# Mutating a minibinder against a Nocardia pyrophosphatase

The target was a pyrophosphatase from Nocardia.

Target sequence: MGWAALTAELDAVSQRYAQHHGIQRTPEWFAMKIAEEAGELVQQFLAATGQGRSRGKSPAELSDSVDDEIADVICHALLLAHQRGTDIQTVIDRKWLRRTEPQ

Starting binder: SKQLDKQLLRILELYLDNFEDTSNVFSDITLVSFYKSVLTLFISYRKKTGGESPYNKEFNEVIKEIKKDLYAVVKNPKALKTLNEVFSKI

The predicted pose of the binder on its target:
């Protein structure tokens, strides 16, 4: 599944969630969700690696929580990109992969 | 907005709750970089909104605690310079 197709599915899920909770999905909200999920990811990662408090979670639950927070970060980043009209593959190609079209 | 104020407050409280674990693991430079990210978000948001919020008391309290915790731990001079620069904008 390509980035555009995945992001369309994520947008539909996020829209239903926002409607249910009375949330306005502004660009600021998405940017703040990314910061929130990044904080959660660090918290769960430190717990899962024995470097932070487990907060009542088993090792298996901690491992699952890290993966959940990775997904949360990725999904909200894709939604912010979508909100901005960003072609994320093109940006990745230019920034990370150093790919350019021949003239 | 009231929604964004609450969200930002929740994020700051999450980062404050993480301090015990992060300060035990991160170097001074990494620790300051981690907290600078959320403090810069706070600075930018408050600048955009003119600093008016029904949650100003709660913001002041959580920022004060983050500041207290960071200055109690951070010793590296470069990290301290960064902290001073960030908090000068608050």
């Amino acid at each position: 599944m390509g980035w555009a197709a995945l992001t369309a599915e994520l947008d539909a899920v996020s829209q239903r969630y926002a409607q249910h909770h009375g949330i306005q999905r502004t660009p600021e909200w998405f940017a703040m969700k990314i910061a929130e999920e990044a904080g959660e990811l660090v918290q769960q990662f430190l717990a899962a690696t024995g470097q932070g408090r487990s907060r009542g979670k088993s090792p298996a639950e901690l491992s699952d929580s890290v993966d959940d927070e990775i997904a949360d970060v990725i999904c909200h980043a894709l939604l912010l990109a979508h909100q901005r009209g960003t072609d994320i593959q093109t940006v990745i190609d230019r920034k990370w992969l150093r790919r350019t079209e021949p003239q | 907005s009231k929604q964004l104020d609450k969200q930002l407050l929740r994020i700051l409280e999450l980062y404050l709750d993480n301090f015990e674990d992060t300060s035990n693991v991160f170097s001074d430079i990494t620790l300051v970089s981690f907290y600078k990210s959320v403090l810069t978000l706070f600075i930018s948001y408050r600048k955009k909104t003119g600093g008016e919020s029904p949650y100003n008391k709660e913001f002041n309290e959580v920022i004060k605690e983050i500041k207290k915790d960071l200055y109690a731990v951070v010793k590296n001079p470069k990290a301290l310079k960064t902290l001073n620069e960030v908090f000068s904008k608050i």

All structures and binding outcomes here were predictions, with no measurements behind them.

## I to V at position 11

Shortening binder I11 to valine was computed to be favorable. In helix 1, the isoleucine had rested against target M32 and E36. Valine kept those contacts and added A35, while binder Q7 gained a hydrogen bond to target E36. The smaller side chain may have let the helix settle closer. This design became the parent sequence.

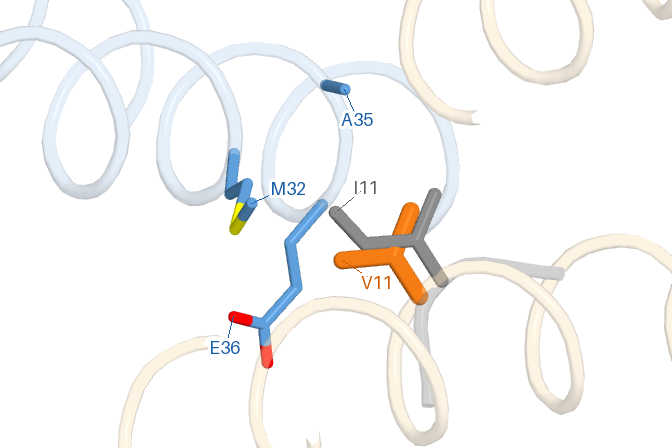
I to V at position 11 beside target M32, A35 and E36, with the old side chain gray, the new one orange and target residues blue. These views use one predicted model apiece and draw its polar contacts as dashes; the discussion ignores those that don't recur across predictions.

## D to L at position 17

Leucine in place of binder D17 ranked lower and was not kept. The helix 1 aspartate had formed salt bridges with target R53 and R55, and its backbone had hydrogen-bonded to R53. Leucine only grazed target Q43 and R55, and binder D21 lost its hydrogen bond to the R53 backbone. This arginine-bearing loop appeared to favor an acidic partner.

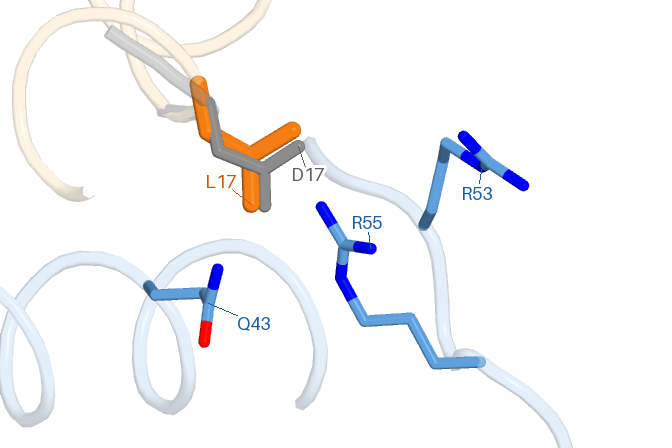
D to L at position 17, with target Q43, R53 and R55.

## Q to H at position 3, L to F at 14, T to E at 22, Y to R at 45

These mutations together ranked far worse, and the parent sequence stayed. Binder Q3 had contacted target I23 and the Q24 backbone, L14 had lain over target E36, G39 and E40, and Y45 in helix 2 had covered target M32. Binder T22 had hardly reached the target. The variant could not be placed reliably, so crowding by the phenylalanine and a charge beside M32 were only possible explanations.

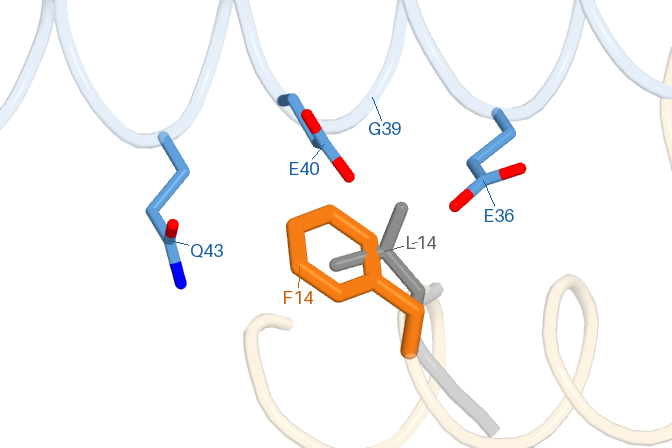
L to F at position 14, with target E36, G39, E40 and Q43.

## Q to L at position 3, L to Y at 14, D to L at 21, K to Y at 48

This set brought a large predicted loss and was discarded. No dependable binding arrangement emerged. In the parent sequence, binder D21 had formed a salt bridge with target R53, and binder K48 with target E28. Neither uncharged replacement could supply that attraction, although the mutations at binder Q3 and L14 may have mattered as much.

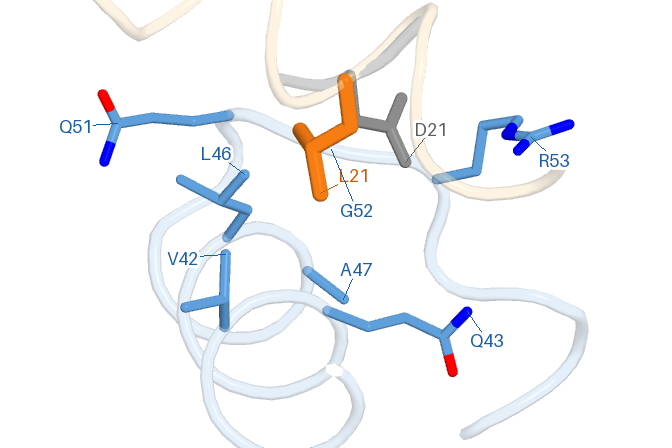
D to L at position 21, laid onto the earlier design's pose near target Q43, L46, G52 and R53.

## Q to E at position 7, R to K at 10, F to W at 26, A to G at 72

The combination ranked higher, and all four mutations entered the parent sequence. Binder E7 still lay against target W29 and M32, but traded the hydrogen bond to E36 for a potentially repulsive approach between acids. One helical turn away, binder K10 kept the salt bridge to E36 and added packing against it, perhaps offsetting that cost.

In the binder's loop, W26 touched target V42 as phenylalanine had, while G72 in helix 3 made no lasting target contact. Binder D21 also gained packing against target R53. No single mutation could be credited.

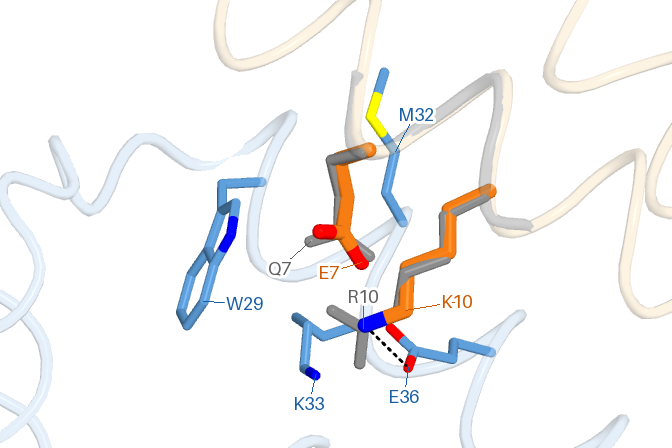
Q to E at position 7 and R to K at position 10, with target W29, M32, K33 and E36.

## Q to V at position 3, L to A at 14, E to G at 20, F to L at 34

These smaller side chains were predicted to be severely damaging and were dropped. Binder E20 had formed a salt bridge with target R53, which glycine could not make. Shrinking binder L14 and F34 may also have left gaps over target G39 and V42, respectively, but the modelled complex was too uncertain to show this.

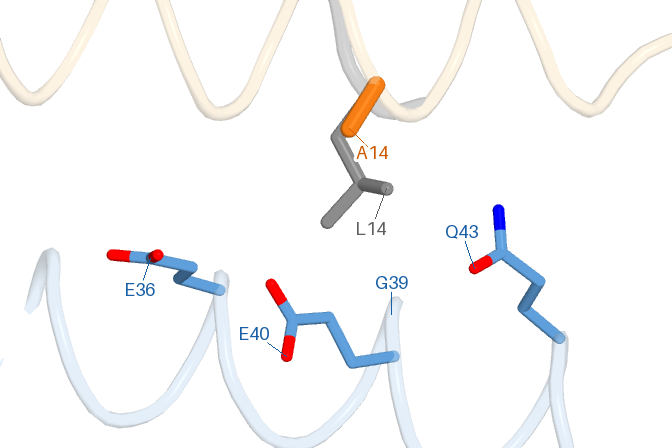
L to A at position 14, laid onto the earlier design's pose beside target E36, G39, E40 and Q43.

## L to Y at position 4, E to L at 20, D to F at 21, W to I at 26

This design ranked far lower, leaving the parent sequence unchanged. Its position on the target was unresolved. Binder E20 and D21 had both paired with target R53, and D21 with R55 too, so losing their charges was a plausible cause. Packing by binder L4 near target W29, and by binder W26 on target V42, could also have suffered.

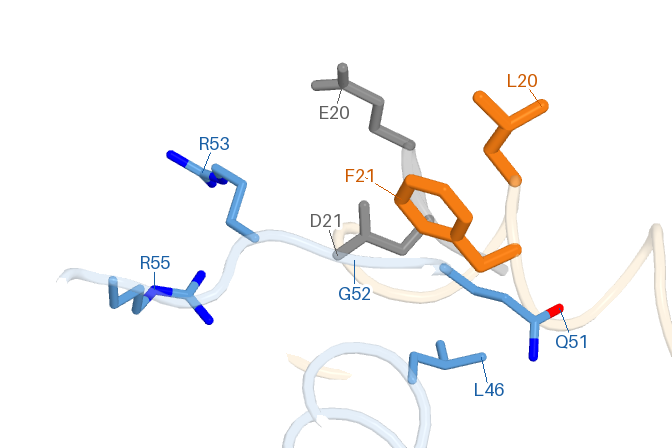
D to F at position 21 and E to L at position 20, with target L46, Q51, G52, R53 and R55.

## K to R at position 67

Arginine in place of binder K67 ranked about the same and was not adopted. The mutation preserved a positive charge in helix 3, where neither side chain held a contact with the target.

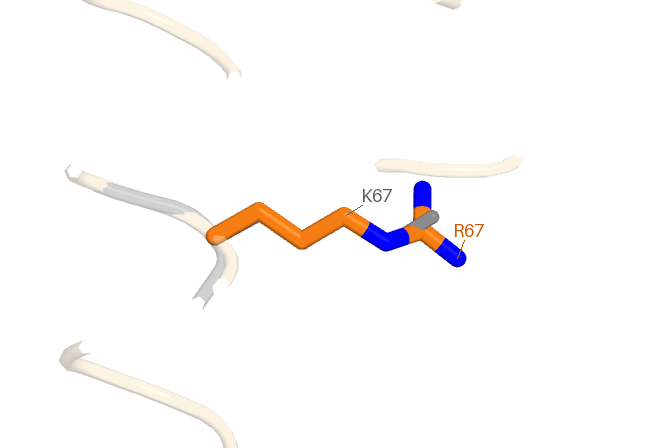
K to R at position 67, with no target residue close enough to draw.

## N to K at position 24

Lysine at binder position 24 was predicted to be tolerated, with essentially no change in rank, so the parent sequence kept N24. Although helix 1 carried most of the interface, neither residue here steadily engaged the target, which probably explained why the added charge mattered little.

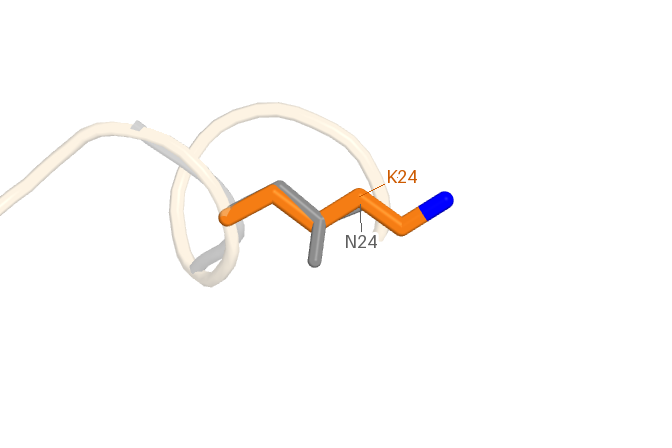
N to K at position 24, with no target residue near enough to show.

## Q to F at position 3, L to I at 4, L to F at 14, F to H at 34

The set was computed to be highly unfavorable and was rejected. Binder Q3 and L4 had met the target around I23 and W29, and binder F34 had covered target V42. Phenylalanine could not reproduce glutamine's side-chain hydrogen bonding, and histidine offered valine a more polar neighbor. Without a trustworthy placement, these effects could not be separated from the added bulk at position 14.

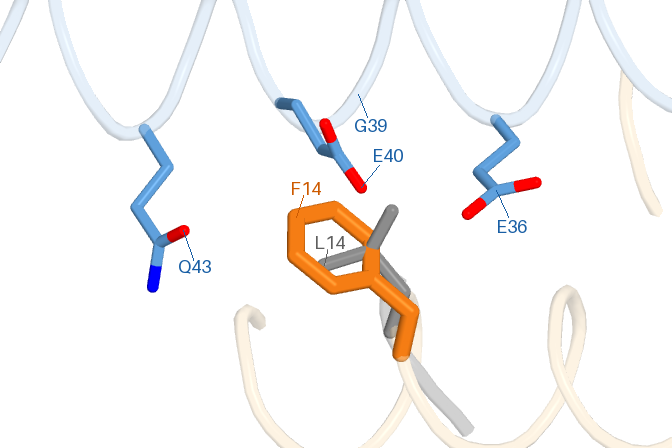
L to F at position 14, shown against target E36, G39, E40 and Q43.

## F to Y at position 59

Adding a hydroxyl to binder F59 ranked worse, and the parent sequence stood. Neither ring in helix 3 made a lasting target contact, yet binder V11 lost its packing on target A35, as did binder D21 on target R53. An indirect shift was possible, but the contacts did not reveal its cause.

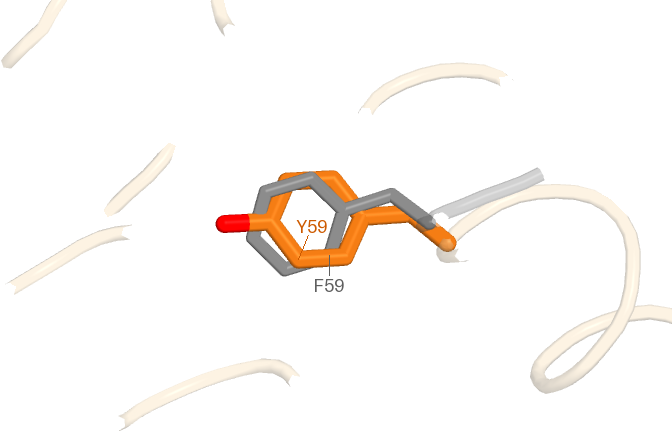
F to Y at position 59, with no target residue close enough to draw.

## Q to M at position 3, L to N at 8, L to H at 14, Y to R at 15

A large predicted loss followed these mutations, and none was retained. Binder L8 had touched target M32, while binder Y15 had lain over target A35 and G39 and hydrogen-bonded to the A35 backbone. More polar side chains at 8, 14 and 15 may have suited this surface poorly, though no reliable complex was available to confirm it.

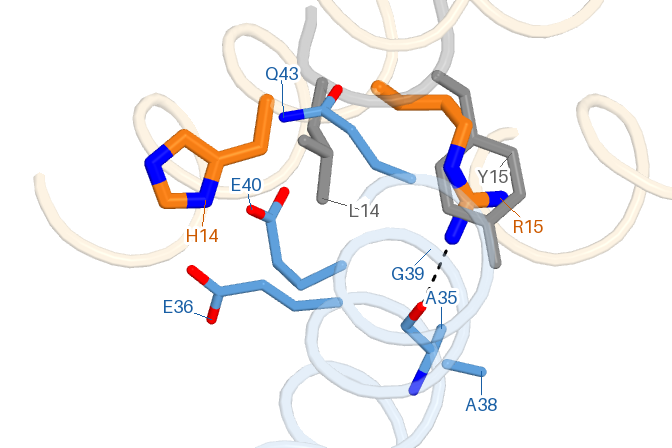
L to H at position 14 and Y to R at position 15, with target A35, E36, A38, G39, E40 and Q43.

## L to M at position 41, F to Y at 59, E to K at 61, K to R at 67

Together these were predicted to be advantageous, and the design became the parent sequence. In helix 2, binder L41 had touched target M32; the longer, flexible methionine reached A35 as well. The three helix 3 positions had no steady target contacts before or after.

On their own, Y59 had ranked worse and R67 about the same. Broader packing by M41 was therefore a reasonable explanation, but a contribution from K61 or from the combination could not be excluded.

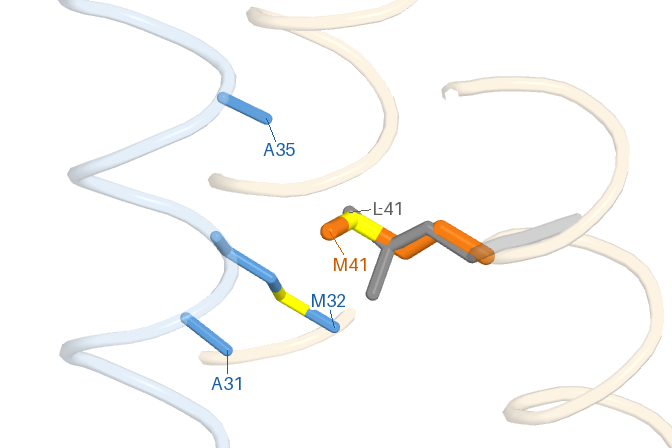
L to M at position 41, with target A31, M32 and A35.

## V to S at position 25

Serine in place of binder V25 was computed to be unfavorable and was set aside. At the end of helix 1, valine had leaned on target Q51. Serine only brushed L46 and Q51, and binder E20 lost its packing against target R53. The small polar side chain probably offered too little surface to support this edge of the interface.

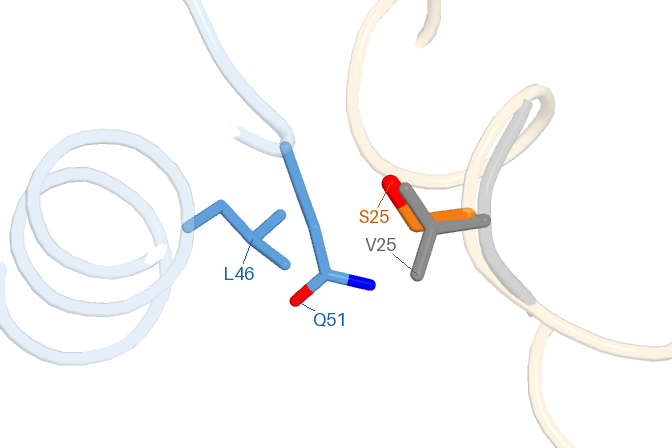
V to S at position 25, with target L46 and Q51.

## Q to R at position 3

Arginine at binder position 3 ranked far worse, so glutamine stayed. Near the start of helix 1, Q3 had nestled against target I23 and W29 and hydrogen-bonded to the Q24 backbone. Arginine lost that bond and merely skimmed target H21, G22 and I23. This sensitivity suggested that replacing Q3 could have contributed to the earlier losses that involved it.

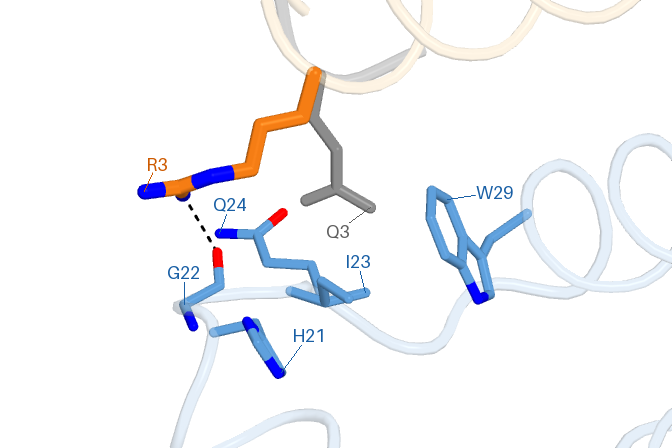
Q to R at position 3, with target H21, G22, I23, Q24 and W29.

## L to I at position 4, E to M at 7, L to D at 8, E to P at 20

This group was predicted to be very damaging and was not carried forward. Binder L4, E7 and L8 had all touched target M32, and aspartate would have brought a charge directly to that nonpolar patch. Proline removed an acidic partner of target R53 and could have distorted helix 1. Both explanations remained tentative because the binder had no well-defined placement.

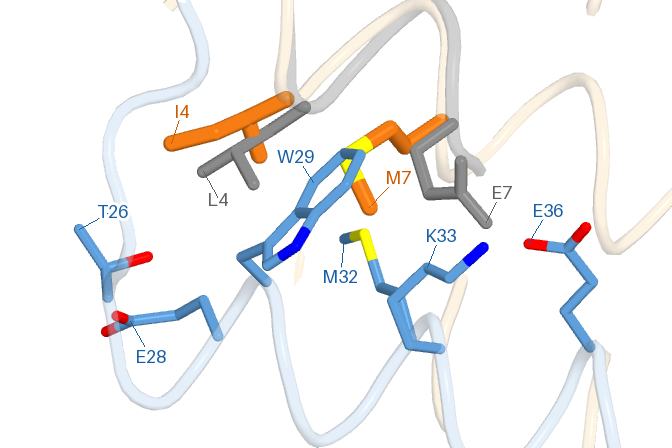
E to M at position 7 and L to I at position 4, laid onto the earlier design's pose near target E28, W29, M32 and E36.

## Q to A at position 3

Trimming binder Q3 to alanine ranked lower, and the parent sequence was kept. Alanine sustained neither the packing on target I23 and W29 nor the hydrogen bond to Q24. The loss was smaller than with arginine, suggesting that glutamine's contacts were useful and that arginine's size or charge carried a further cost.

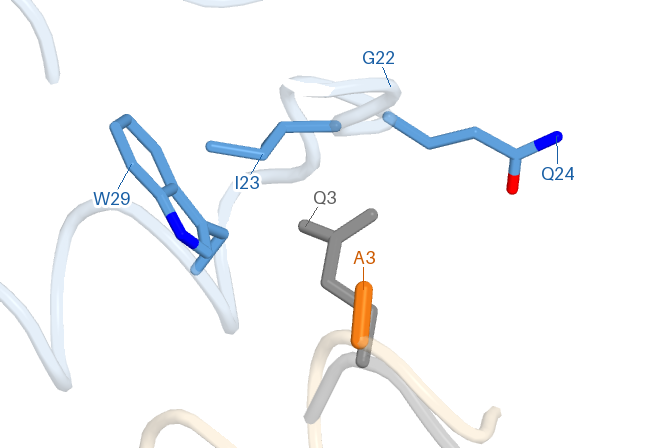
Q to A at position 3, with target G22, I23, Q24 and W29.

## The final design and what the predictions favored

The best design carried V11, E7, K10, W26, G72, M41, Y59, K61 and R67. It ranked far better than the start, with a confidently predicted interface.

Final binder: SKQLDKELLKVLELYLDNFEDTSNVWSDITLVSFYKSVLTMFISYRKKTGGESPYNKEYNKVIKEIRKDLYGVVKNPKALKTLNEVFSKI

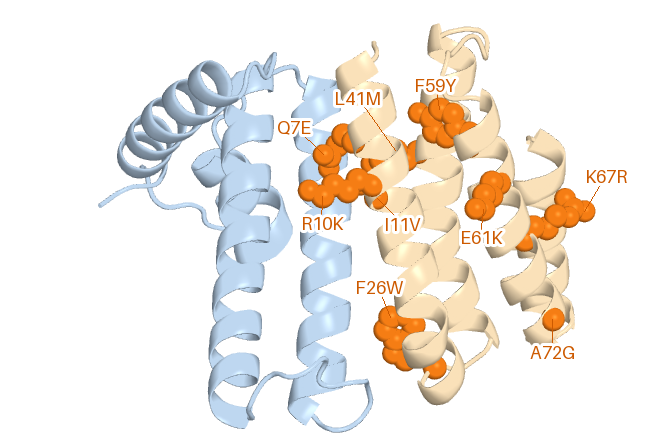
The whole final complex, with the target pale blue, the binder pale orange and side chains that differ from the start as orange spheres.

The predictions favored an interface carried by binder helix 1, with a largely nonpolar center. Binder L4, L8 and a compact V11, supported by M41 and Y45 from helix 2, covered the target from W29 to A35. Binder L14 and Y15 lay over target G39, binder W26 and F34 met target V42, and valine was preferred to serine at position 25.

Polar contacts framed this center. At one end, binder Q3 bonded to the target Q24 backbone and binder K48 paired with target E28. At the other, binder N18 bonded to target G39 and Q43, and the binder acids D17, E20 and D21 faced the loop bearing target R53 and R55.

Single mutations argued most clearly against replacing Q3, making D17 nonpolar, or making V25 small and polar. The predictions also disfavored designs that replaced L14, made L8 polar or removed the acids at 20 and 21, but those mutations always came with others, so their individual costs remained unknown.